# Side-chain substitutions in a minibinder against a Deinococcus AbiEi family antitoxin domain protein

The target was a type IV toxin-antitoxin system AbiEi family antitoxin domain-containing protein from Deinococcus.

Target sequence: MPRHEEQFQTMRVLGAGLRAPVRTALEVAGRLGIDDKAARARLRTLIARGDVERLPNGTYRLTAQGAERLRVQDRRLKKRRGHAPLGRAV

Starting minibinder sequence: MSKEQKELLKLMIELINIGGSSRKRAAKVTKKILDFVEKYGPDTEEFNERYLAFFVLFDKHSSKSKGPFSDKEKKELIKAAKLVVEALN

Structure prediction before any mutation:
């Protein structure tokens, strides 16, 4: 069970914020297909690492460190897959 | 109301009626709402703010106690849900 993959999945949910951004634990749980308690546990771990912060109204967002770490991971994955000039599906 | 507005309101009311009674069921209905909004939701500040306000209010009420929401809490959440649905185009 790769813990790193679970953490980046959770960070991607918080980082995919252009439409109705995911910001509460319930929204994270819904997007990941896990229960609210499991989502809160993952968020606490990410907060402890400095990748996520909890706001006073009870919402969550990526810190600058978390956003950078996600960007670096996405760049690594993009490099390994290569650019897909032959019509990669959106 | 449009077909899309009626459907979103139905999902939001379903979530409100679950309240704090089942975290598993609430997460499942929330996934349906998120999937719906990803497909039909406008990318406007008004919609996004109302959508966030609904879930913040839901979290506030569900964190105080487990179980169904009180009638007062349900009325607050239904009002918030109608504002979200109103901003759906």
């Amino acid at each position: 069970m790769p813990r790193h993959e679970e953490q980046f999945q959770t960070m991607r949910v918080l980082g995919a914020g252009l439409r109705a951004p995911v910001r509460t634990a319930l929204e994270v749980a819904g997007r990941l297909g896990i229960d609210d308690k499991a989502a809160r546990a993952r968020l606490r771990t990410l907060i402890a690492r400095g990748d996520v912060e909890r706001l006073p109204n009870g919402t969550y967002r990526l810190t600058a460190q978390g956003a950078e770490r996600l960007r670096v991971q996405d760049r690594r994955l993009k490099k390994r897959r290569g650019h897909a000039p032959l019509g990669r599906a959106v | 109301m449009s077909k899309e507005q009626k459907e979103l309101l139905k999902l939001m009311i379903e979530l409100i009626n679950i309240g704090g009674s089942s975290r598993k069921r609430a997460a499942k209905v929330t996934k349906k709402i998120l999937d719906f909004v990803e497909k039909y939701g406008p990318d406007t500040e008004e919609f996004n703010e109302r959508y966030l306000a609904f879930f913040v209010l839901f979290d506030k009420h569900s964190s105080k106690s487990k179980g169904p929401f009180s009638d007062k809490e349900k009325k607050e959440l239904i009002k918030a849900a109608k504002l979200v649905v109103e901003a759906l185009n």

All structures and effects on binding described here were computed by a predictive model, and none was measured in the laboratory.

(1) The starting design served as the first parent and received D35→A in its second helix, where the aspartate had formed a salt bridge with target R31. The mutation was expected to reduce affinity. Alanine made no lasting contact with the target, although binder E38 gained a backbone hydrogen bond to target R19. The lost charge pair was the likely cost, and D35 was retained.

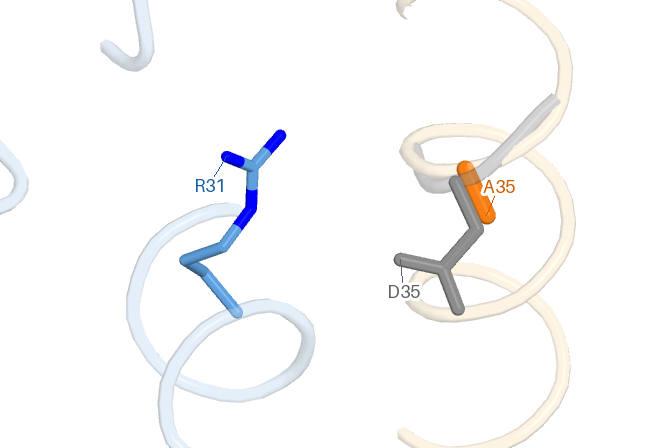
Binder D35→A beside target R31, with the old side chain in gray, the new one in orange and the target in blue. Throughout, dashed lines are the polar contacts of just the one model drawn; the description keeps to bonds found in a majority of the models.

(2) L34→F replaced a second-helix leucine that lay against target E27, G30 and R31 and made a backbone hydrogen bond to the last of these. The mutant was predicted to bind worse and was set aside. Phenylalanine touched target L18 and R31 but gave up the other contacts, and the salt bridge between binder E38 and target R31 disappeared. A large, rigid ring probably fitted poorly against this part of the target helix.

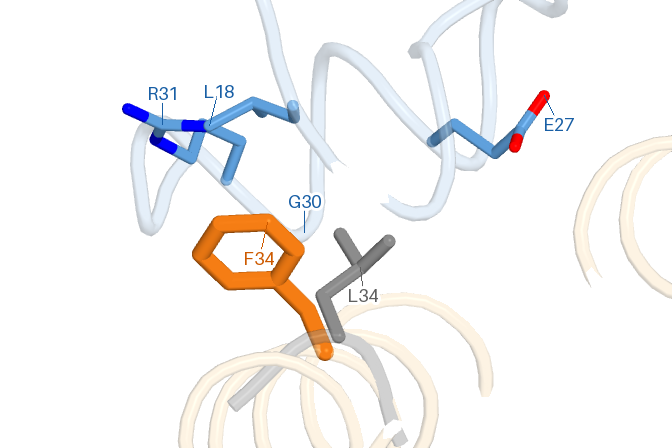
Binder L34→F with target L18, E27, G30 and R31.

(3) Binder T30, a turn earlier in the same helix, rested on target L26 and was mutated as T30→L. This was predicted to be severely damaging. The binder could no longer be placed on the target with confidence, so no new contacts could be assigned. The position may have had room only for a compact side chain, and threonine stayed.

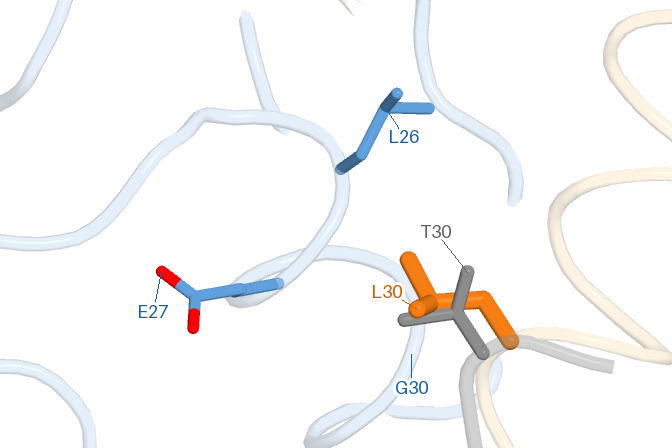
Binder T30→L with target L26, E27 and G30.

(4) A26→V enlarged a second-helix alanine that only grazed target L26. The change was expected to hurt binding and was not kept. Valine made fuller contact with target L26, but binder L15 lost its own contact there. Binder R23 shifted its packing from target D36 to D35 and moved away from target R40, while binder D59 came near the like-charged target D36. The added bulk appeared to buy a local contact at the price of unsettling its surroundings.

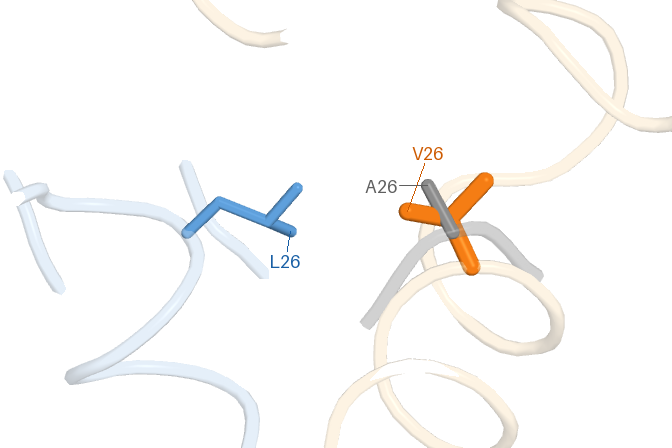
Binder A26→V beside target L26.

(5) E38→Q in the second helix was combined with F55→M in the third. The glutamate had formed a salt bridge with target R31, and the phenylalanine had covered target L26 and E27. Together the mutations were expected to enhance affinity, and this mutant became the parent. Q38 exchanged the salt bridge for a backbone hydrogen bond to target R19, while M55 touched only target E27. Elsewhere, binder A26 met target L26, binder L34 reached target V22 and binder Y51 hydrogen bonded to target E27, although binder L15 left target L26. A neutral amide and a more flexible hydrophobic side chain may have let the helices settle more favorably, but neither mutation was tested alone.

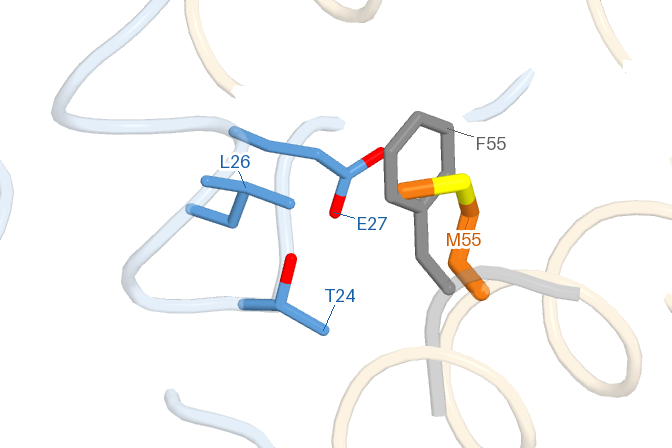
Binder F55→M with target T24, L26 and E27.

(6) G41→A altered a binder loop glycine that made a backbone hydrogen bond to target R19. It was predicted to be tolerated, with no clear gain, and the parent stood. Alanine kept the bond, and binder D43 came into contact with the same arginine. Since a backbone bond needs no particular side chain, the added methyl group probably mattered little.

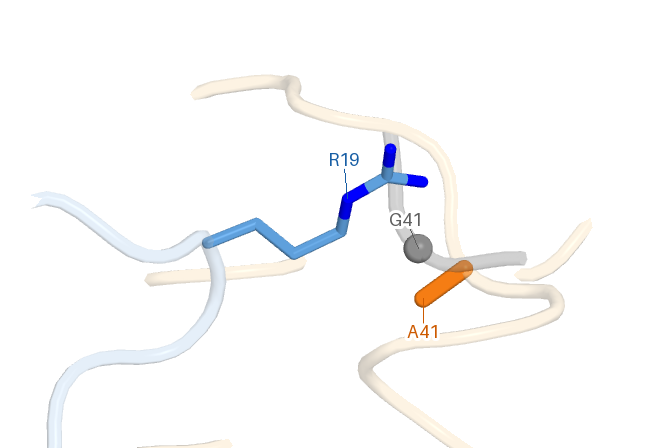
Binder G41→A beside target R19.

(7) K31→R, at a second-helix lysine lying against target G30, was paired with G41→A, at the loop glycine bonded to target R19. Predicted affinity was essentially unchanged, and neither mutation was adopted. The arginine still lay against target G30, A41 now only brushed target R19, and binder V37 gained a contact with target A20. The exchange of basic residues was conservative, and the small loss and gain along the target loop may have offset each other.

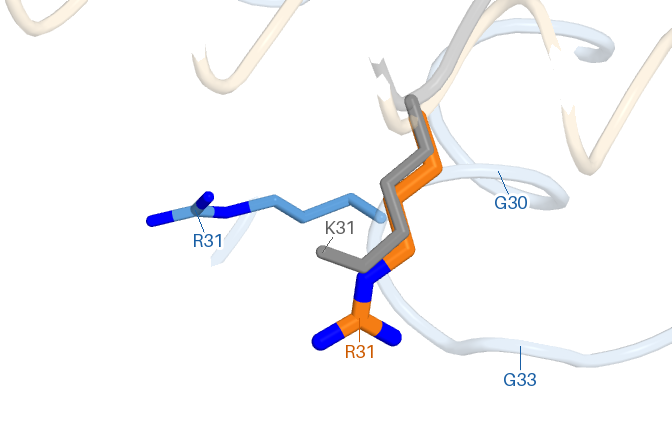
Binder K31→R with target G30, R31 and G33.

(8) In the second helix, A27→T changed a residue that sat against target A29. The mutant was predicted to bind about as well as the parent, which was retained. Threonine preserved that contact, and binder V37 again reached target A20. The site seemed to accept a slightly larger side chain without offering its hydroxyl group a partner.

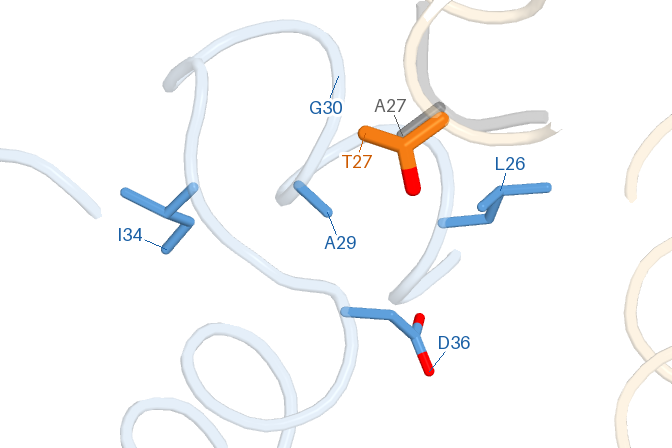
Binder A27→T with target L26, A29, G30, I34 and D36.

(9) N48→I removed a third-helix asparagine that hydrogen bonded to the backbone of target A20. The mutation was expected neither to help nor to hurt, and it was not carried forward. Isoleucine lost the bond and leaned on target L18 instead, which suggested an even trade of a polar contact for a hydrophobic one.

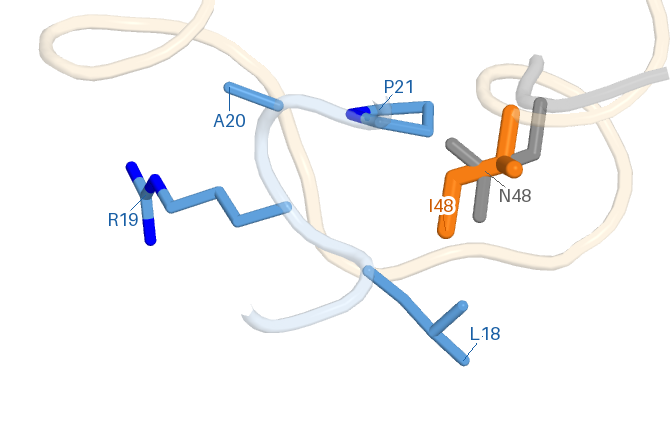
Binder N48→I with target L18, R19, A20 and P21.

(10) K31→Q placed a neutral amide where the binder's lysine had touched target G30. A drop in affinity was predicted, so lysine remained. Glutamine kept the contact and added a hydrogen bond to the backbone of target G30. These contacts did not explain the result, which illustrated that an extra hydrogen bond need not improve a design.

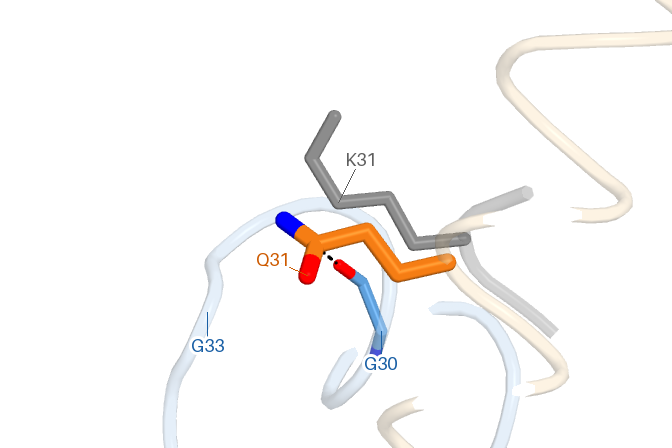
Binder K31→Q with target G30 and G33.

(11) S62→L substituted a third-helix serine that had no consistent contact with the target. The mutant was predicted to bind better and became the new parent. Leucine reached target L26 and D36, and binder R23 gained a contact with target K37, while binder A26 drew away from target L26. The likely benefit was that a larger nonpolar side chain filled unused space beside the target's leucine and buried more of its hydrophobic surface.

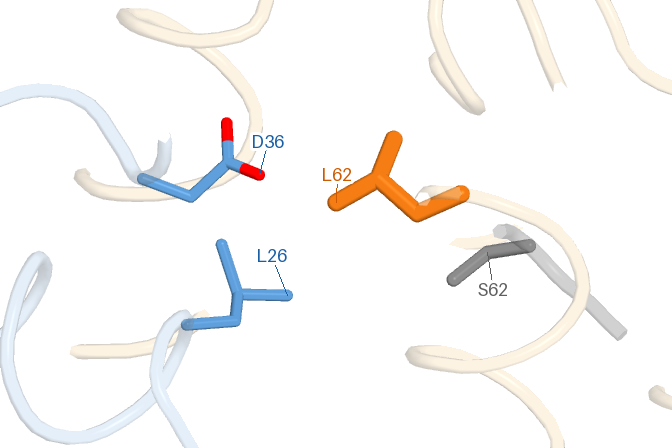
Binder S62→L with target L26 and D36.

(12) The adjacent serine, which made only glancing contact with target R40, was mutated as S63→N. No appreciable change in affinity was expected, and the parent was kept. Asparagine formed a hydrogen bond to target R40, but such a bond may have been worth little more than the bonds to water that it replaced.

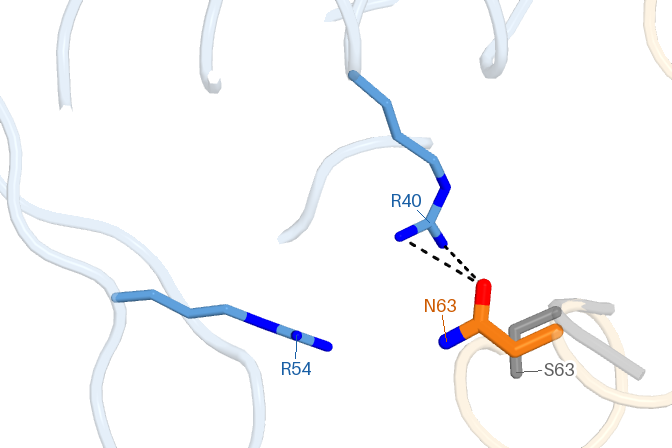
Binder S63→N with target R40 and R54.

(13) L34→Q returned to the second-helix leucine, which in this parent touched target V22, E27 and R31. The mutation was predicted to be advantageous and was carried into the parent. Glutamine stayed against target E27 and R31 but not V22, and binder Q38 gained a contact with target A20. A flexible polar side chain plausibly suited these charged neighbors better than leucine or the phenylalanine tried earlier, although it formed no evident hydrogen bond of its own.

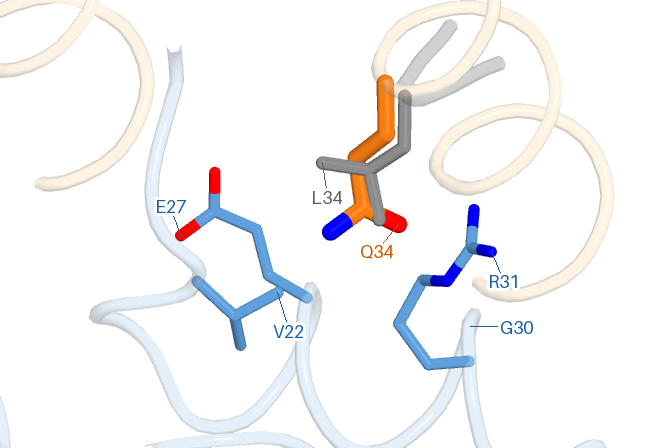
Binder L34→Q with target V22, E27, G30 and R31.

(14) K31→R was tested alone in the updated parent, where the lysine touched target G30 and lay near the like-charged target R31. The substitution was predicted to be neutral and was not retained. Arginine kept the contact and added a hydrogen bond to the backbone of target R31. The two positive charges remained close, and the new bond apparently added little.

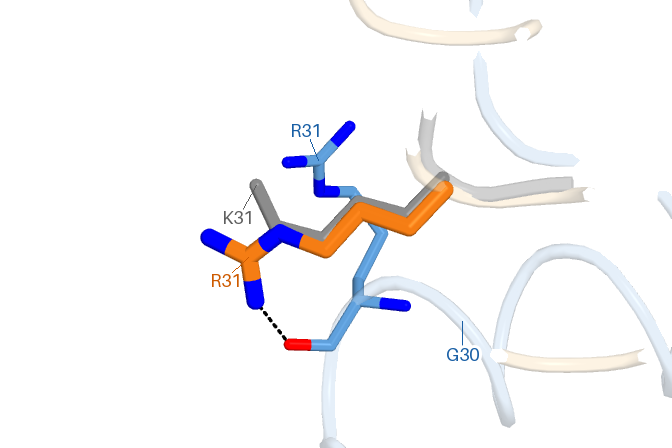
Binder K31→R with target G30 and R31.

(15) K31→L removed the charge from the same lysine, next to target G30 and R31. This mutant was expected to bind much like the parent, which remained in place. Leucine contacted both target residues and ended the close approach of like charges. Its tolerance suggested that a positive charge was not essential here, so charge loss alone was an unlikely explanation for the glutamine result, though that came from an earlier parent.

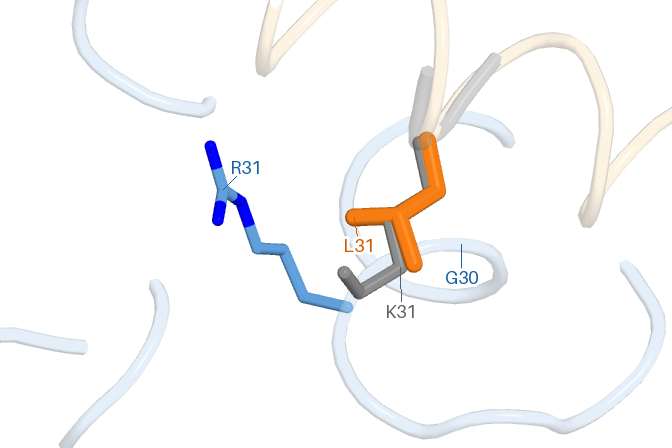
Binder K31→L with target G30 and R31.

(16) S63→N was tried in the parent carrying Q34, where the third-helix serine still only skimmed target R40. It was predicted to be tolerated without benefit, and serine was kept. Asparagine now rested against target R40 as well as hydrogen bonding to it. That arginine was already paired with binder D59, so a further partner may have had little to add.

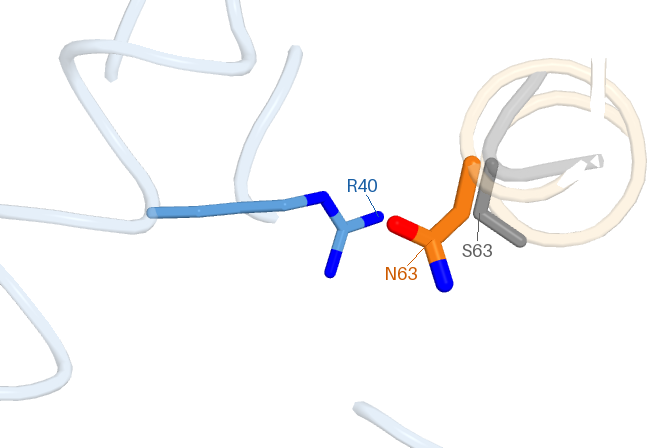
Binder S63→N beside target R40.

(17) K10→S, at a first-helix lysine with no stable target contact, was combined with S63→N, at the serine lightly touching target R40. The pair left predicted affinity about where it was and was not adopted. S10 likewise made no stable contact, and N63 repeated its packing and hydrogen bond with target R40. The result was consistent with position 10 lying outside the interface.

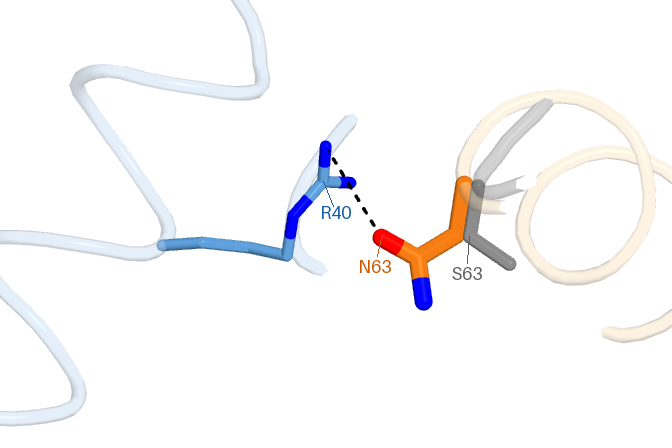
Binder S63→N in the double mutant, beside target R40.

(18) K31→R and S63→N were introduced together, replacing the lysine beside target G30 and R31 and the serine at the edge of target R40. Binding was predicted to be comparable to that of the parent, which was retained. The new arginine touched target G30 and R31 and bonded to the latter's backbone, with the like charges still close, while N63 contacted and hydrogen bonded to target R40. Mutations that were neutral separately thus seemed to gain nothing from being combined.

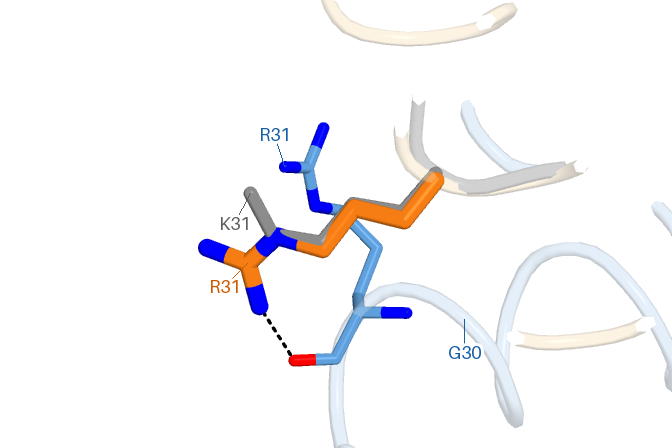
Binder K31→R in the double mutant, with target G30 and R31.

The best design overall was mutant 13, which carried L34→Q, E38→Q, F55→M and S62→L. It was predicted to bind far better than the starting design, and its interface was modelled with confidence.

Final sequence: MSKEQKELLKLMIELINIGGSSRKRAAKVTKKIQDFVQKYGPDTEEFNERYLAFMVLFDKHLSKSKGPFSDKEKKELIKAAKLVVEALN

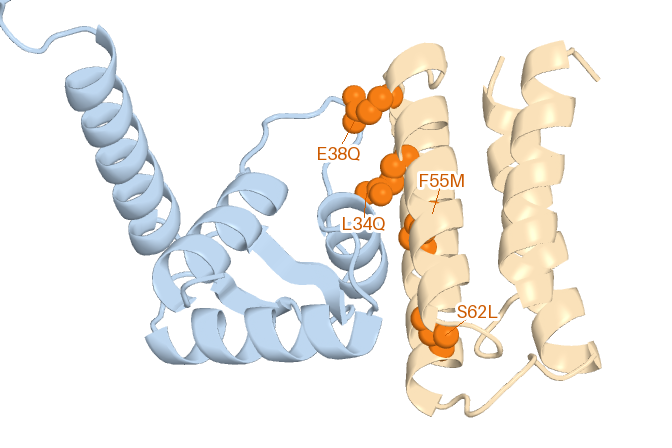
The whole final complex, with the target in pale blue, the binder in pale orange and the side chains that differ from the start as orange spheres.

The predictions favored a binder whose second and third helices covered target L26 and E27. Hydrophobic F58 and L62 lay on target L26, flexible M55 lay on target E27, and compact T30 touched both. Nearby, small binder A27 met target A29, and binder L52 met target R23. Complementary charges surrounded this patch, pairing binder D35 with target R31, binder R23 with target D36 and binder D59 with target R40, although only the first pair was probed by mutation. Glutamine was preferred at binder position 34, against target E27 and R31. The target loop from L18 to A20 was held by the backbone of binder G41 and by Q38, whose contribution could not be separated from that of M55.

The predictions disfavored added bulk at binder position 26 and especially at 30, an aromatic ring at 34, removal of the acid at 35, and glutamine at 31. Arginine or leucine at 31, and the substitutions tried at 10, 27, 41, 48 and 63, were accepted without gain. Filling space beside target L26 from the third helix and matching the polarity around target E27 and R31 did more for predicted affinity than adding isolated hydrogen bonds.